Student: The target is a bacterial HTH arsR-type domain-containing protein.

Target sequence: MPLRQRVVEDVARLFGVLAHPTRLRILTLLHAGEQDVSSLRDALGVPAANVSQHLALLRSRHVVTMRRQGTRIFYALRDPRVADVINRSLDILDDDVSQGRALHKAIELLRLRT

Starting nanobody: QVQLVESGGGLVQAGGSLRLSCTASGRTDSIVMMAWFRQAPGKERDRVSAIFWNGLVTWYHDSVKGRFTISRDNAKNTVYLQMNSLKPEDTAVYYCAAIERGGSFKTSGYAYWGQGTQVTVSS

In silico complex, binder last:
């Protein structure tokens, strides 16, 4: 497979990993610092098995890293530039809408600080 | 340093509503999570609701889901708790608390606490 074809497929797989509301929420939380699974579960209010499944997928695509400290496992963003991807996606939505002030306000509240 | 000040508590009949406010001041740009906790006499302090600074992630204790709504106003550095359909068991002191960037999202990570505001729900 030519290198350019492989790069395009890798970018597509990255977007596929981002294409889930729970995974976007996990990435948002990890942008604020590393967390273990129980801390992410507490913040999200979802079952631990659900969080672990999403973290496994994020780790398999190298979006997050894992480290052990004793019996605890911590996750962090591998590259903080994933926040820039999310913010640019919000920019596209903001430019595309003529739905007025309410959507714009929601987008501004979601924007990650860099 | 961050200071948190609650307001909006009071006495209300069962079935009524109250809106609590928590205003943050000081170095507020380091705050990533804000939450409401409550403590009834003789009971441990419990988390009622929490909100991430951008509002994307919210959490509610099962006992308040569908009745309470947490929200934020970034321009005022203020978090609100709209409490509807209040019950006598909601009677407690309500505390605002906050987590700094890098802090754990568990209860132990809440580094800043307000003084508390009393909510009393009469039958």
């Amino acid at each position: 497979m030519p290198l350019r074809q492989r790069v395009v497929e890798d970018v597509a797989r990255l977007f596929g990993v981002l294409a889930h509301p729970t995974r976007l929420r996990i990435l948002t939380l990890l942008h604020a610092g590393e967390q273990d699974v129980s801390s992410l579960r507490d913040a999200l209010g979802v079952p631990a098995a659900n969080v672990s499944q999403h973290l496994a997928l994020l780790r398999s695509r190298h979006v997050v890293t894992m480290r052990r400290q004793g019996t605890r496992i911590f996750y962090a963003l591998r590259d903080p530039r994933v926040a820039d991807v999310i913010n640019r996606s919000l920019d596209i939505l903001d430019d595309d809408v003529s739905q007025g002030r309410a959507l714009h306000k929601a987008i501004e509240l979601l924007r990650l600080r860099t | 340093q961050v200071q948190l000040v609650e307001s909006g508590g009071g006495l209300v009949q069962a079935g009524g509503s109250l809106r609590l406010s928590c205003t943050a001041s000081g170095r507020t740009d380091s705050i990533v999570m804000m939450a409401w906790f409550r403590q009834a006499p003789g009971k441990e302090r419990d988390r009622v609701s929490a909100i991430f600074w951008n509002g994307l992630v919210t959490w509610y204790h099962d006992s308040v889901k569908g009745r309470f709504t947490i929200s934020r106003d970034n321009a005022k550095n203020t978090v609100y708790l709209q409490m509807n359909s209040l019950k006598p068991e909601d009677t407690a002191v309500y505390y605002c608390a906050a987590i700094e960037r890098g802090g754990s999202f568990k209860t132990s990570g809440y580094a800043y606490w307000g003084q508390g505001t009393q909510v009393t729900v009469s039958s």

All the structures and outcomes here are computed, by predicting each complex and judging its interface, rather than measured.

What does W59H do to the nanobody?

Tutor: Trp59, in CDR2, grazes target Asp42, Ala43, Leu44 and Gly45. The mutant ranks lower than its parent, the starting design. The binder shifts, its Trp53 reaching target His31 and Asn87 while its Arg47 loses a hydrogen bond to the backbone of target Asp42. The large indole may help set the binding angle despite its light contact.

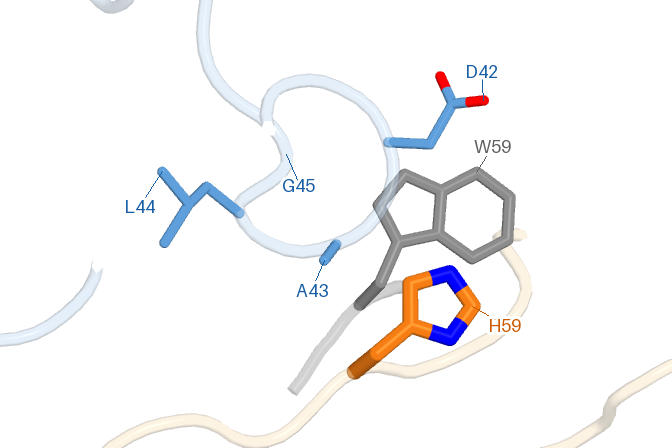
W59H beside target Asp42, Ala43, Leu44 and Gly45, with the old side chain gray, the new one orange and target residues blue. Here and below, any dashes link polar atoms that lie close in one sampled model; the text follows the consensus of the predictions, so the two can differ.

Student: What about T28P, in CDR1?

Tutor: The binder's Thr28 only brushes target Arg113. Predicted binding is weaker with proline, and no reliable pose emerges. So faint a contact explains little, though proline might constrain the loop unhelpfully.

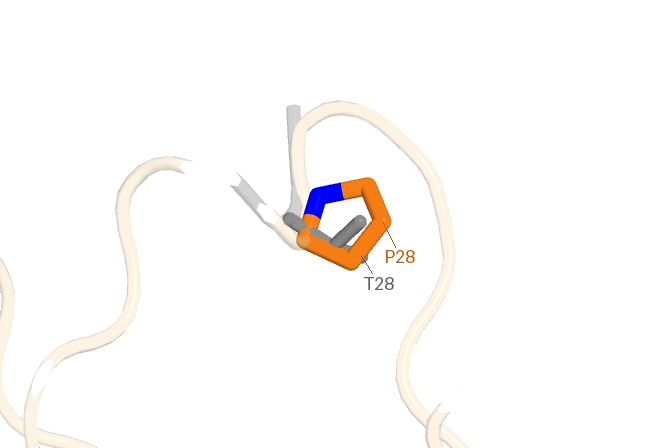
T28P overlaid on the parent's pose, with no target residue near enough to draw.

Student: And V57D+W59I+G103Y+F105H?

Tutor: Besides Trp59, this replaces Val57, which rests against target Arg25, Leu29 and Leu44, and two CDR3 residues. Gly103 and Phe105 both hydrogen-bond through their backbones to target Gln35, and the phenyl ring lies against target Leu29, Gln35, Ser39 and Ala43. The mutant scores far below the parent and cannot be placed confidently. Putting charge and polarity near those leucines is plausibly costly, but no single substitution can be blamed.

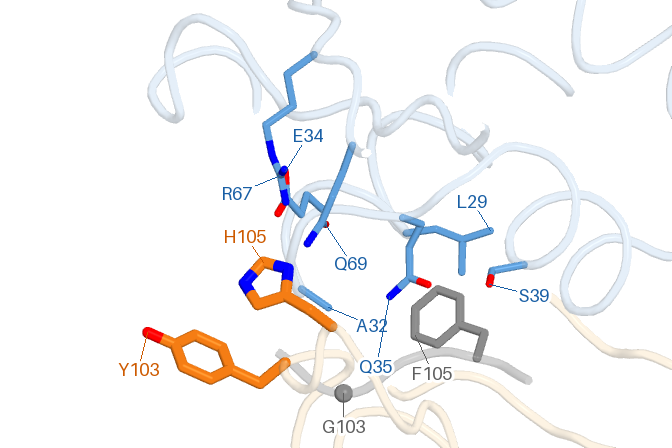
F105H and G103Y overlaid on the parent's pose, near target Leu29, Ala32, Gln35 and Ser39.

Student: How does V57F fare?

Tutor: It enlarges the side chain facing target Arg25, Leu29 and Leu44, and gives a poorer predicted binder. The ring trades target Leu29 for Ala43, and the binder's Asn54 loses its hydrogen bond to the backbone of target Leu110. Phenylalanine is probably too bulky to sit as valine does.

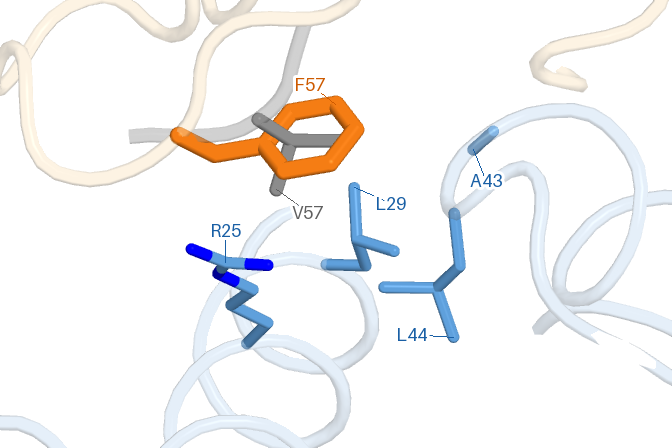
V57F among target Arg25, Leu29, Ala43 and Leu44.

Student: What happens with D29N+V32T+F52L+R101K?

Tutor: The binder's Val32, Phe52 and Arg101 all touch target Ala32, and Phe52 also covers target Thr28 and Leu29. Arg101 hydrogen-bonds to the backbone of target His31, and Asp29's backbone to target Arg113. The calculation disfavors this set and leaves its pose uncertain. The packing around target Ala32 may loosen, although the individual effects are inseparable.

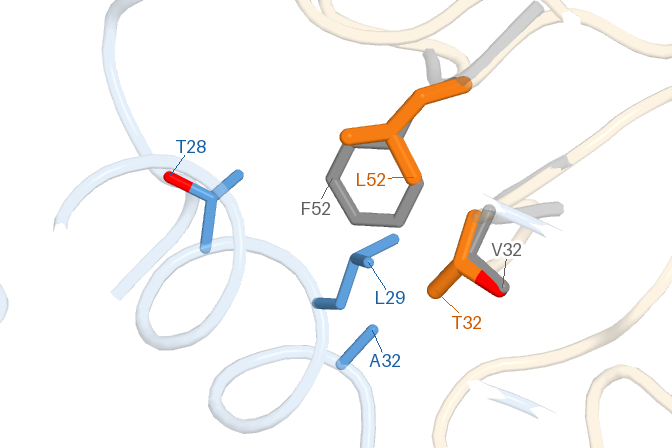
F52L and V32T with target Thr28, Leu29 and Ala32.

Student: And F105N by itself?

Tutor: Phe105 spans target Leu29, Gln35, Ser39 and Ala43. With asparagine, predicted binding is much weaker. There is no dependable pose to inspect, but a small polar amide presumably cannot replace a ring covering this partly nonpolar patch.

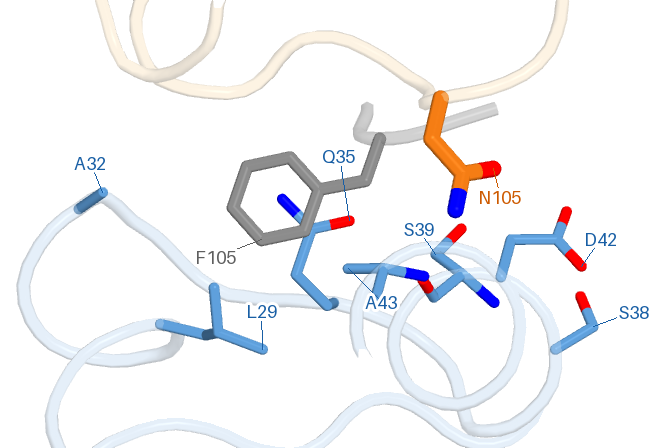
F105N overlaid on the parent's pose, near target Leu29, Gln35, Ser39 and Ala43.

Student: What does T107A do?

Tutor: Thr107, in CDR3, has no consistent contact with the target. The mutant ranks lower, and its placement is unclear. The contacts offer no explanation.

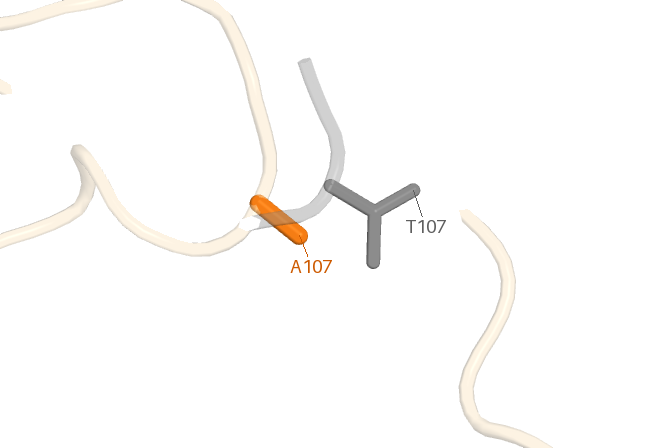
T107A, with no target residue near enough to draw.

Student: How about V57T?

Tutor: Valine presents two methyl groups near target Arg25, Leu29 and Leu44, and threonine turns one into a hydroxyl. This scores below the parent, without a trustworthy pose. Since the shape hardly changes, the site probably prefers a nonpolar group.

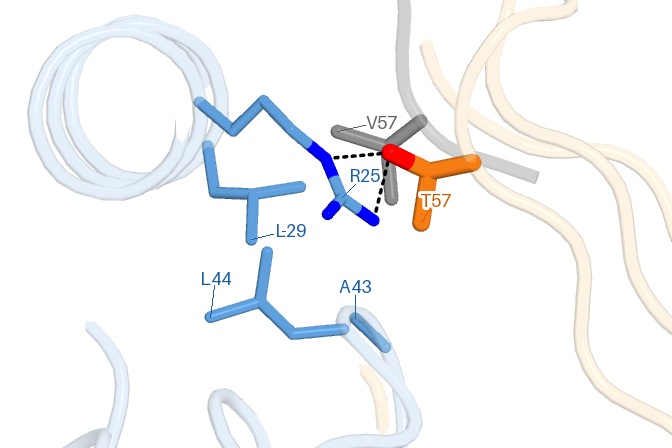
V57T beside target Arg25, Leu29, Ala43 and Leu44.

Student: And V32F?

Tutor: Val32 of CDR1 sits against target Ala32. The mutant is a far poorer predicted binder. Its pose is unresolved, but a ring may simply be too large for this close approach.

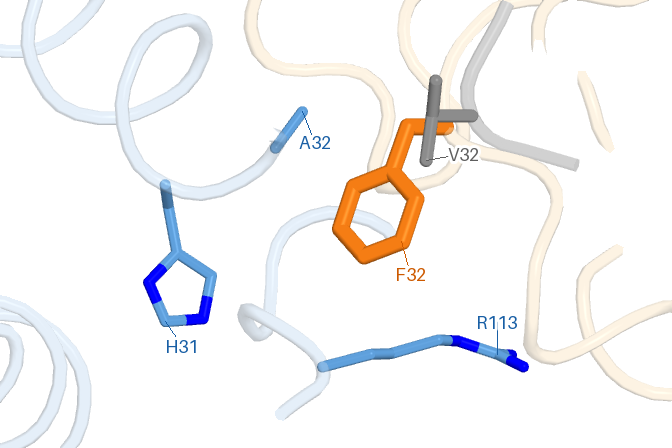
V32F with target His31, Ala32 and Arg113.

Student: What comes of N54I+V57E+W59N+R101V?

Tutor: These replace the side chains bonding to the target backbone at Leu110 and His31, along with the valine by target Leu29 and the tryptophan by target Ala43. The calculation strongly disfavors the mutant and settles on no clear pose. Lost hydrogen bonds and a charge beside leucines could both contribute.

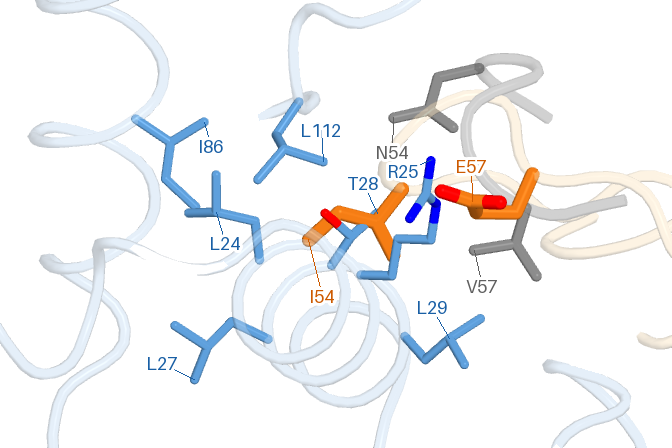
N54I and V57E overlaid on the parent's pose, near target Arg25, Thr28, Leu29 and Leu112.

Student: What about G102V?

Tutor: Gly102, in CDR3, makes a backbone-to-backbone hydrogen bond with target Ala32. Valine ranks far lower, with no reliable placement. That bond draws the chains close, likely leaving no room for a branched side chain.

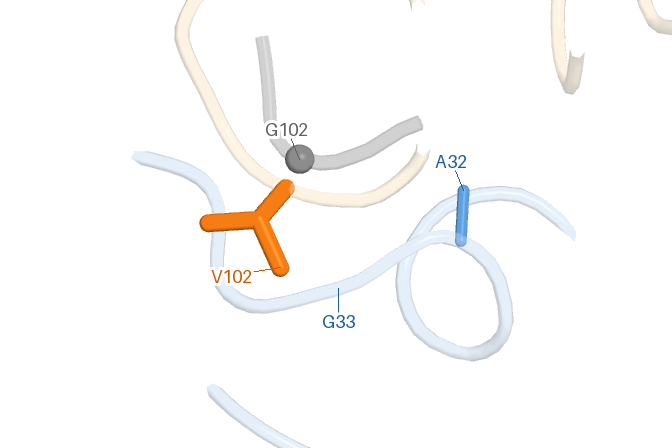
G102V beside target Ala32 and Gly33.

Student: And G103Y by itself?

Tutor: Gly103 bonds through its backbone to target Gln35. This mutant ranks higher and becomes the parent. Tyr103 keeps that bond but adds no contact, while the binder's Asp29 and Trp53 let go of target Arg113 and its Asn54 loses the bond to target Leu110. The contacts do not explain the gain; perhaps replacing glycine steadies the loop.

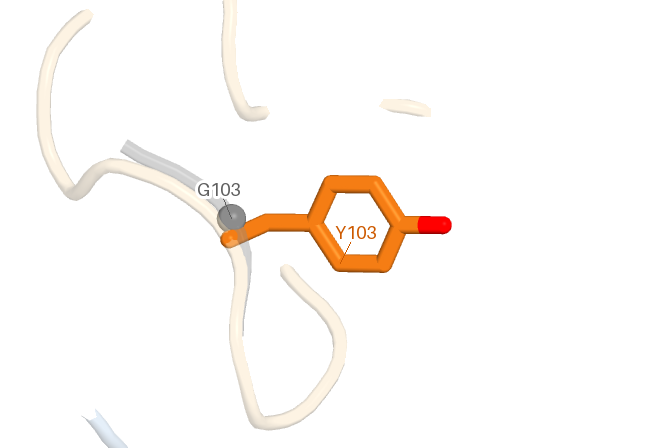
G103Y, with no target residue near enough to draw.

Student: What does N54V do on this parent?

Tutor: Asn54 now only skims target Thr28. Predicted binding is much weaker with valine. It touches target Leu112, and the binder gains contacts with target Leu109, but its Ser104 and Lys106 lose target Ser39. New contacts around CDR2 may come at the expense of CDR3's fit.

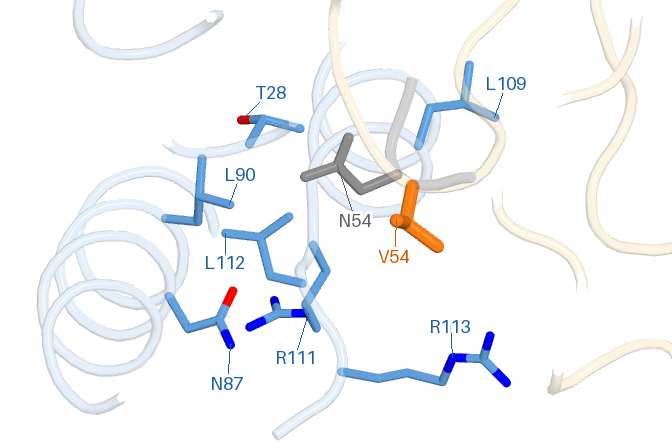
N54V with target Thr28, Leu109, Leu112 and Arg113.

Student: And V57F, now alongside Tyr103?

Tutor: Val57 still meets target Arg25, Leu29 and Leu44. The mutant scores far below the parent. Phe57 misses target Leu44, and despite some added packing elsewhere, hydrogen bonds to target Arg25, Ser39 and Asp42 disappear. Again, the ring seems too big.

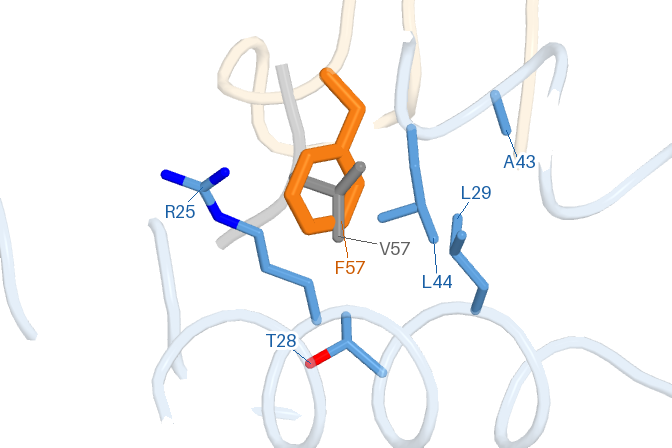
V57F among target Arg25, Thr28, Leu29, Ala43 and Leu44.

Student: How does N54Q+R101Y+S104F+F105W fare?

Tutor: Asn54 lies near target Thr28, Arg101 holds target His31 and Ala32, Ser104 bonds to target Ser39, and Phe105 covers target Leu29, Gln35 and Ala43. The result is a far poorer predicted binder of uncertain pose. Every side chain but Arg101's grows clearly longer, so crowding is plausible, with no culprit isolated.

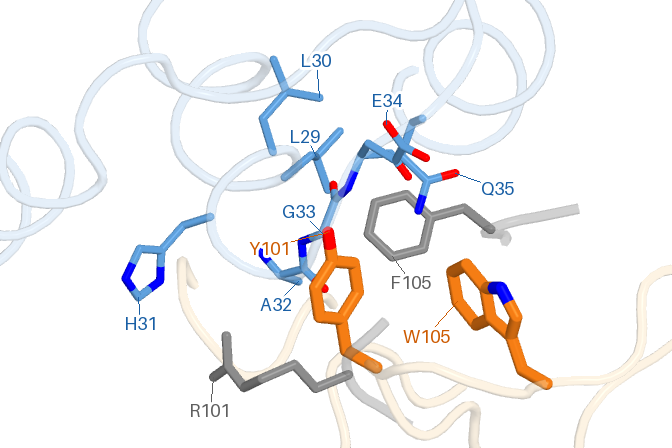
F105W and R101Y overlaid on the parent's pose, near target Leu29, His31, Ala32 and Gln35.

Student: What about W59L?

Tutor: Trp59 lightly borders the target from Asp42 to Gly45. Leucine ranks far lower. It settles against target Ala43, but the binder shifts, gaining contacts with target His31 and Asn87 while losing others with Ala32, Asp42 and Leu44. Histidine also moves the pose, which suggests that tryptophan's size helps position the binder.

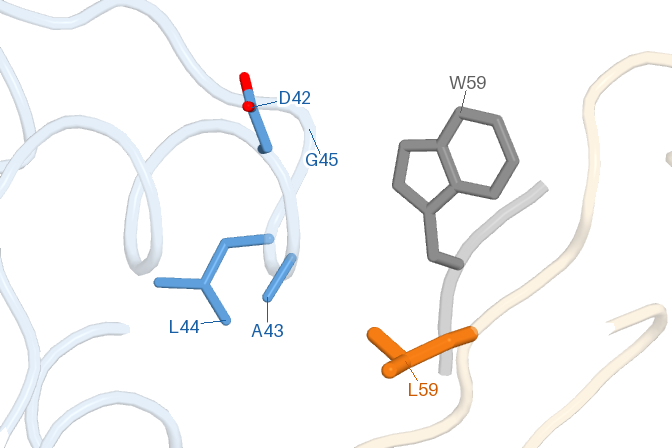
W59L beside target Asp42, Ala43, Leu44 and Gly45.

Student: And F105Y?

Tutor: Phe105 lies across target Leu29, Gln35 and Ala43. Tyrosine is favored by the calculation and joins Tyr103 in the parent. It keeps that packing, picks up target Ser39 and hydrogen-bonds to the backbone of target Leu29. The binder's Trp53 and Asn54 also regain target Arg113 and Leu110, respectively. The likely advantage is an intact ring whose added hydroxyl finds a partner.

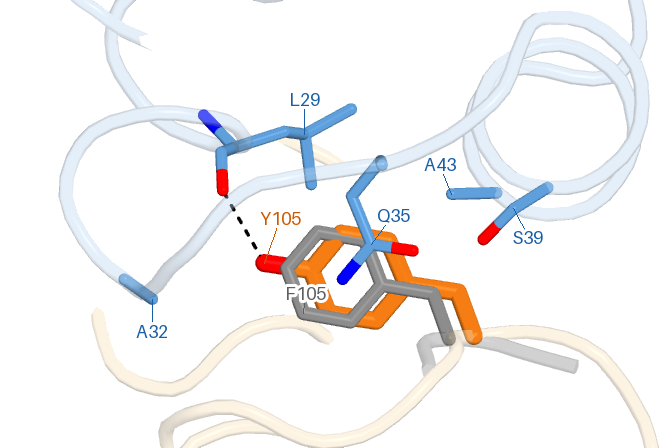
F105Y with target Leu29, Ala32, Gln35, Ser39 and Ala43.

Student: What does V57I do?

Tutor: It adds a carbon to the side chain touching target Arg25, Leu29 and Leu44. The mutant ranks about level, so the parent keeps valine. Ile57 also reaches target Thr28, but the binder's Leu56 loses a backbone hydrogen bond to target Arg25, and the two may cancel.

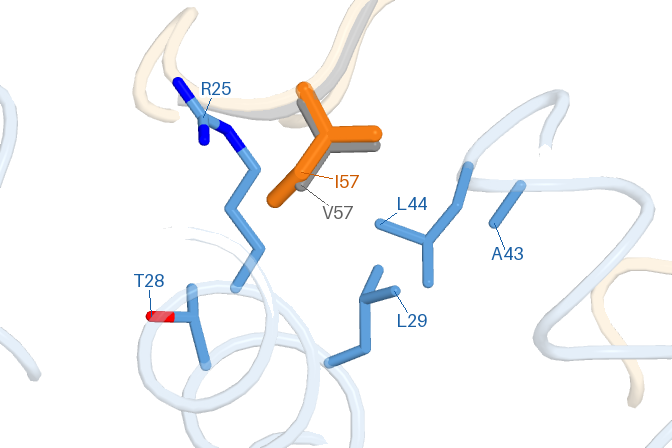
V57I among target Arg25, Thr28, Leu29, Ala43 and Leu44.

Student: And F52Y+L56M+V57I+T107V?

Tutor: Phe52 covers target Thr28, Leu29 and Ala32, and Leu56 touches target Arg25, Thr28 and Leu110. Val57 sits as before, and Thr107 has no lasting contact. Predicted binding is stronger, and all four substitutions are kept. Tyr52 gives up target Ala32 but hydrogen-bonds to the backbone of target Thr28. Met56 retains leucine's contacts, including the bond to target Arg25, Ile57 adds target Thr28, and Val107 stays clear. The new hydrogen bond may help, but no mutant isolates it.

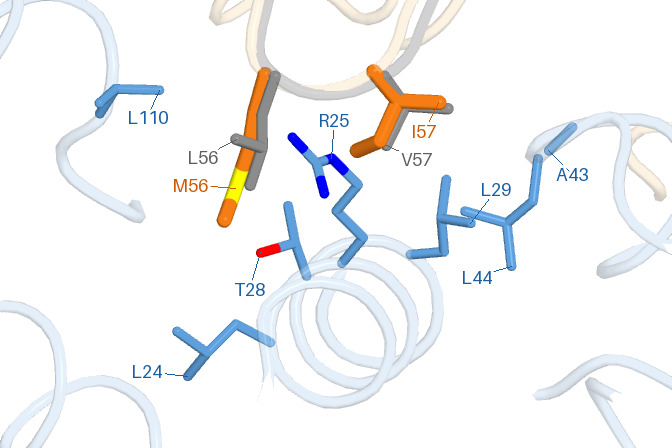
L56M and V57I with target Arg25, Thr28, Leu29, Leu44 and Leu110.

Student: Which design comes out best overall?

Tutor: The one carrying F52Y+L56M+V57I+G103Y+F105Y+T107V. It ranks far higher than the start, and its interface is confidently predicted.

Final sequence: QVQLVESGGGLVQAGGSLRLSCTASGRTDSIVMMAWFRQAPGKERDRVSAIYWNGMITWYHDSVKGRFTISRDNAKNTVYLQMNSLKPEDTAVYYCAAIERGYSYKVSGYAYWGQGTQVTVSS

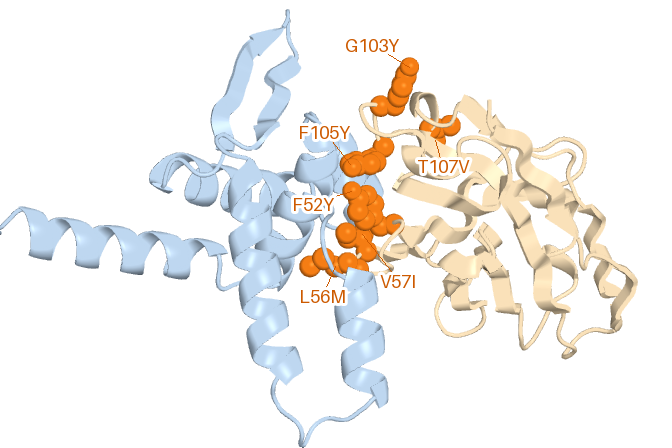
The final complex, with the target pale blue, the binder pale orange and side chains that differ from the start as orange spheres.

Student: So what does this target want from a binder?

Tutor: The predictions favor nonpolar cover over target Thr28, Leu29, Ala43 and Leu44. On the binder, that means valine or isoleucine at 57, leucine or methionine at 56, and aromatic rings at 52 and 105, where tyrosines can also bond to the target backbone. The evidence for tyrosine is clearest at 105.

Around that core, they favor keeping the binder's Asn54 by target Leu110, Val32 and Gly102 near target Ala32, and the bulky Trp59, with tyrosine at 103. The binder's Arg47 bonds to target Asp42 and its Lys106 forms a salt bridge with target Asp36, though neither is tested by substitution.

They disfavor polar or aromatic side chains at binder position 57, a small polar one at 105, added bulk at 32 or 102, valine at 54, and smaller residues at 59, however lightly that position seems to touch the target.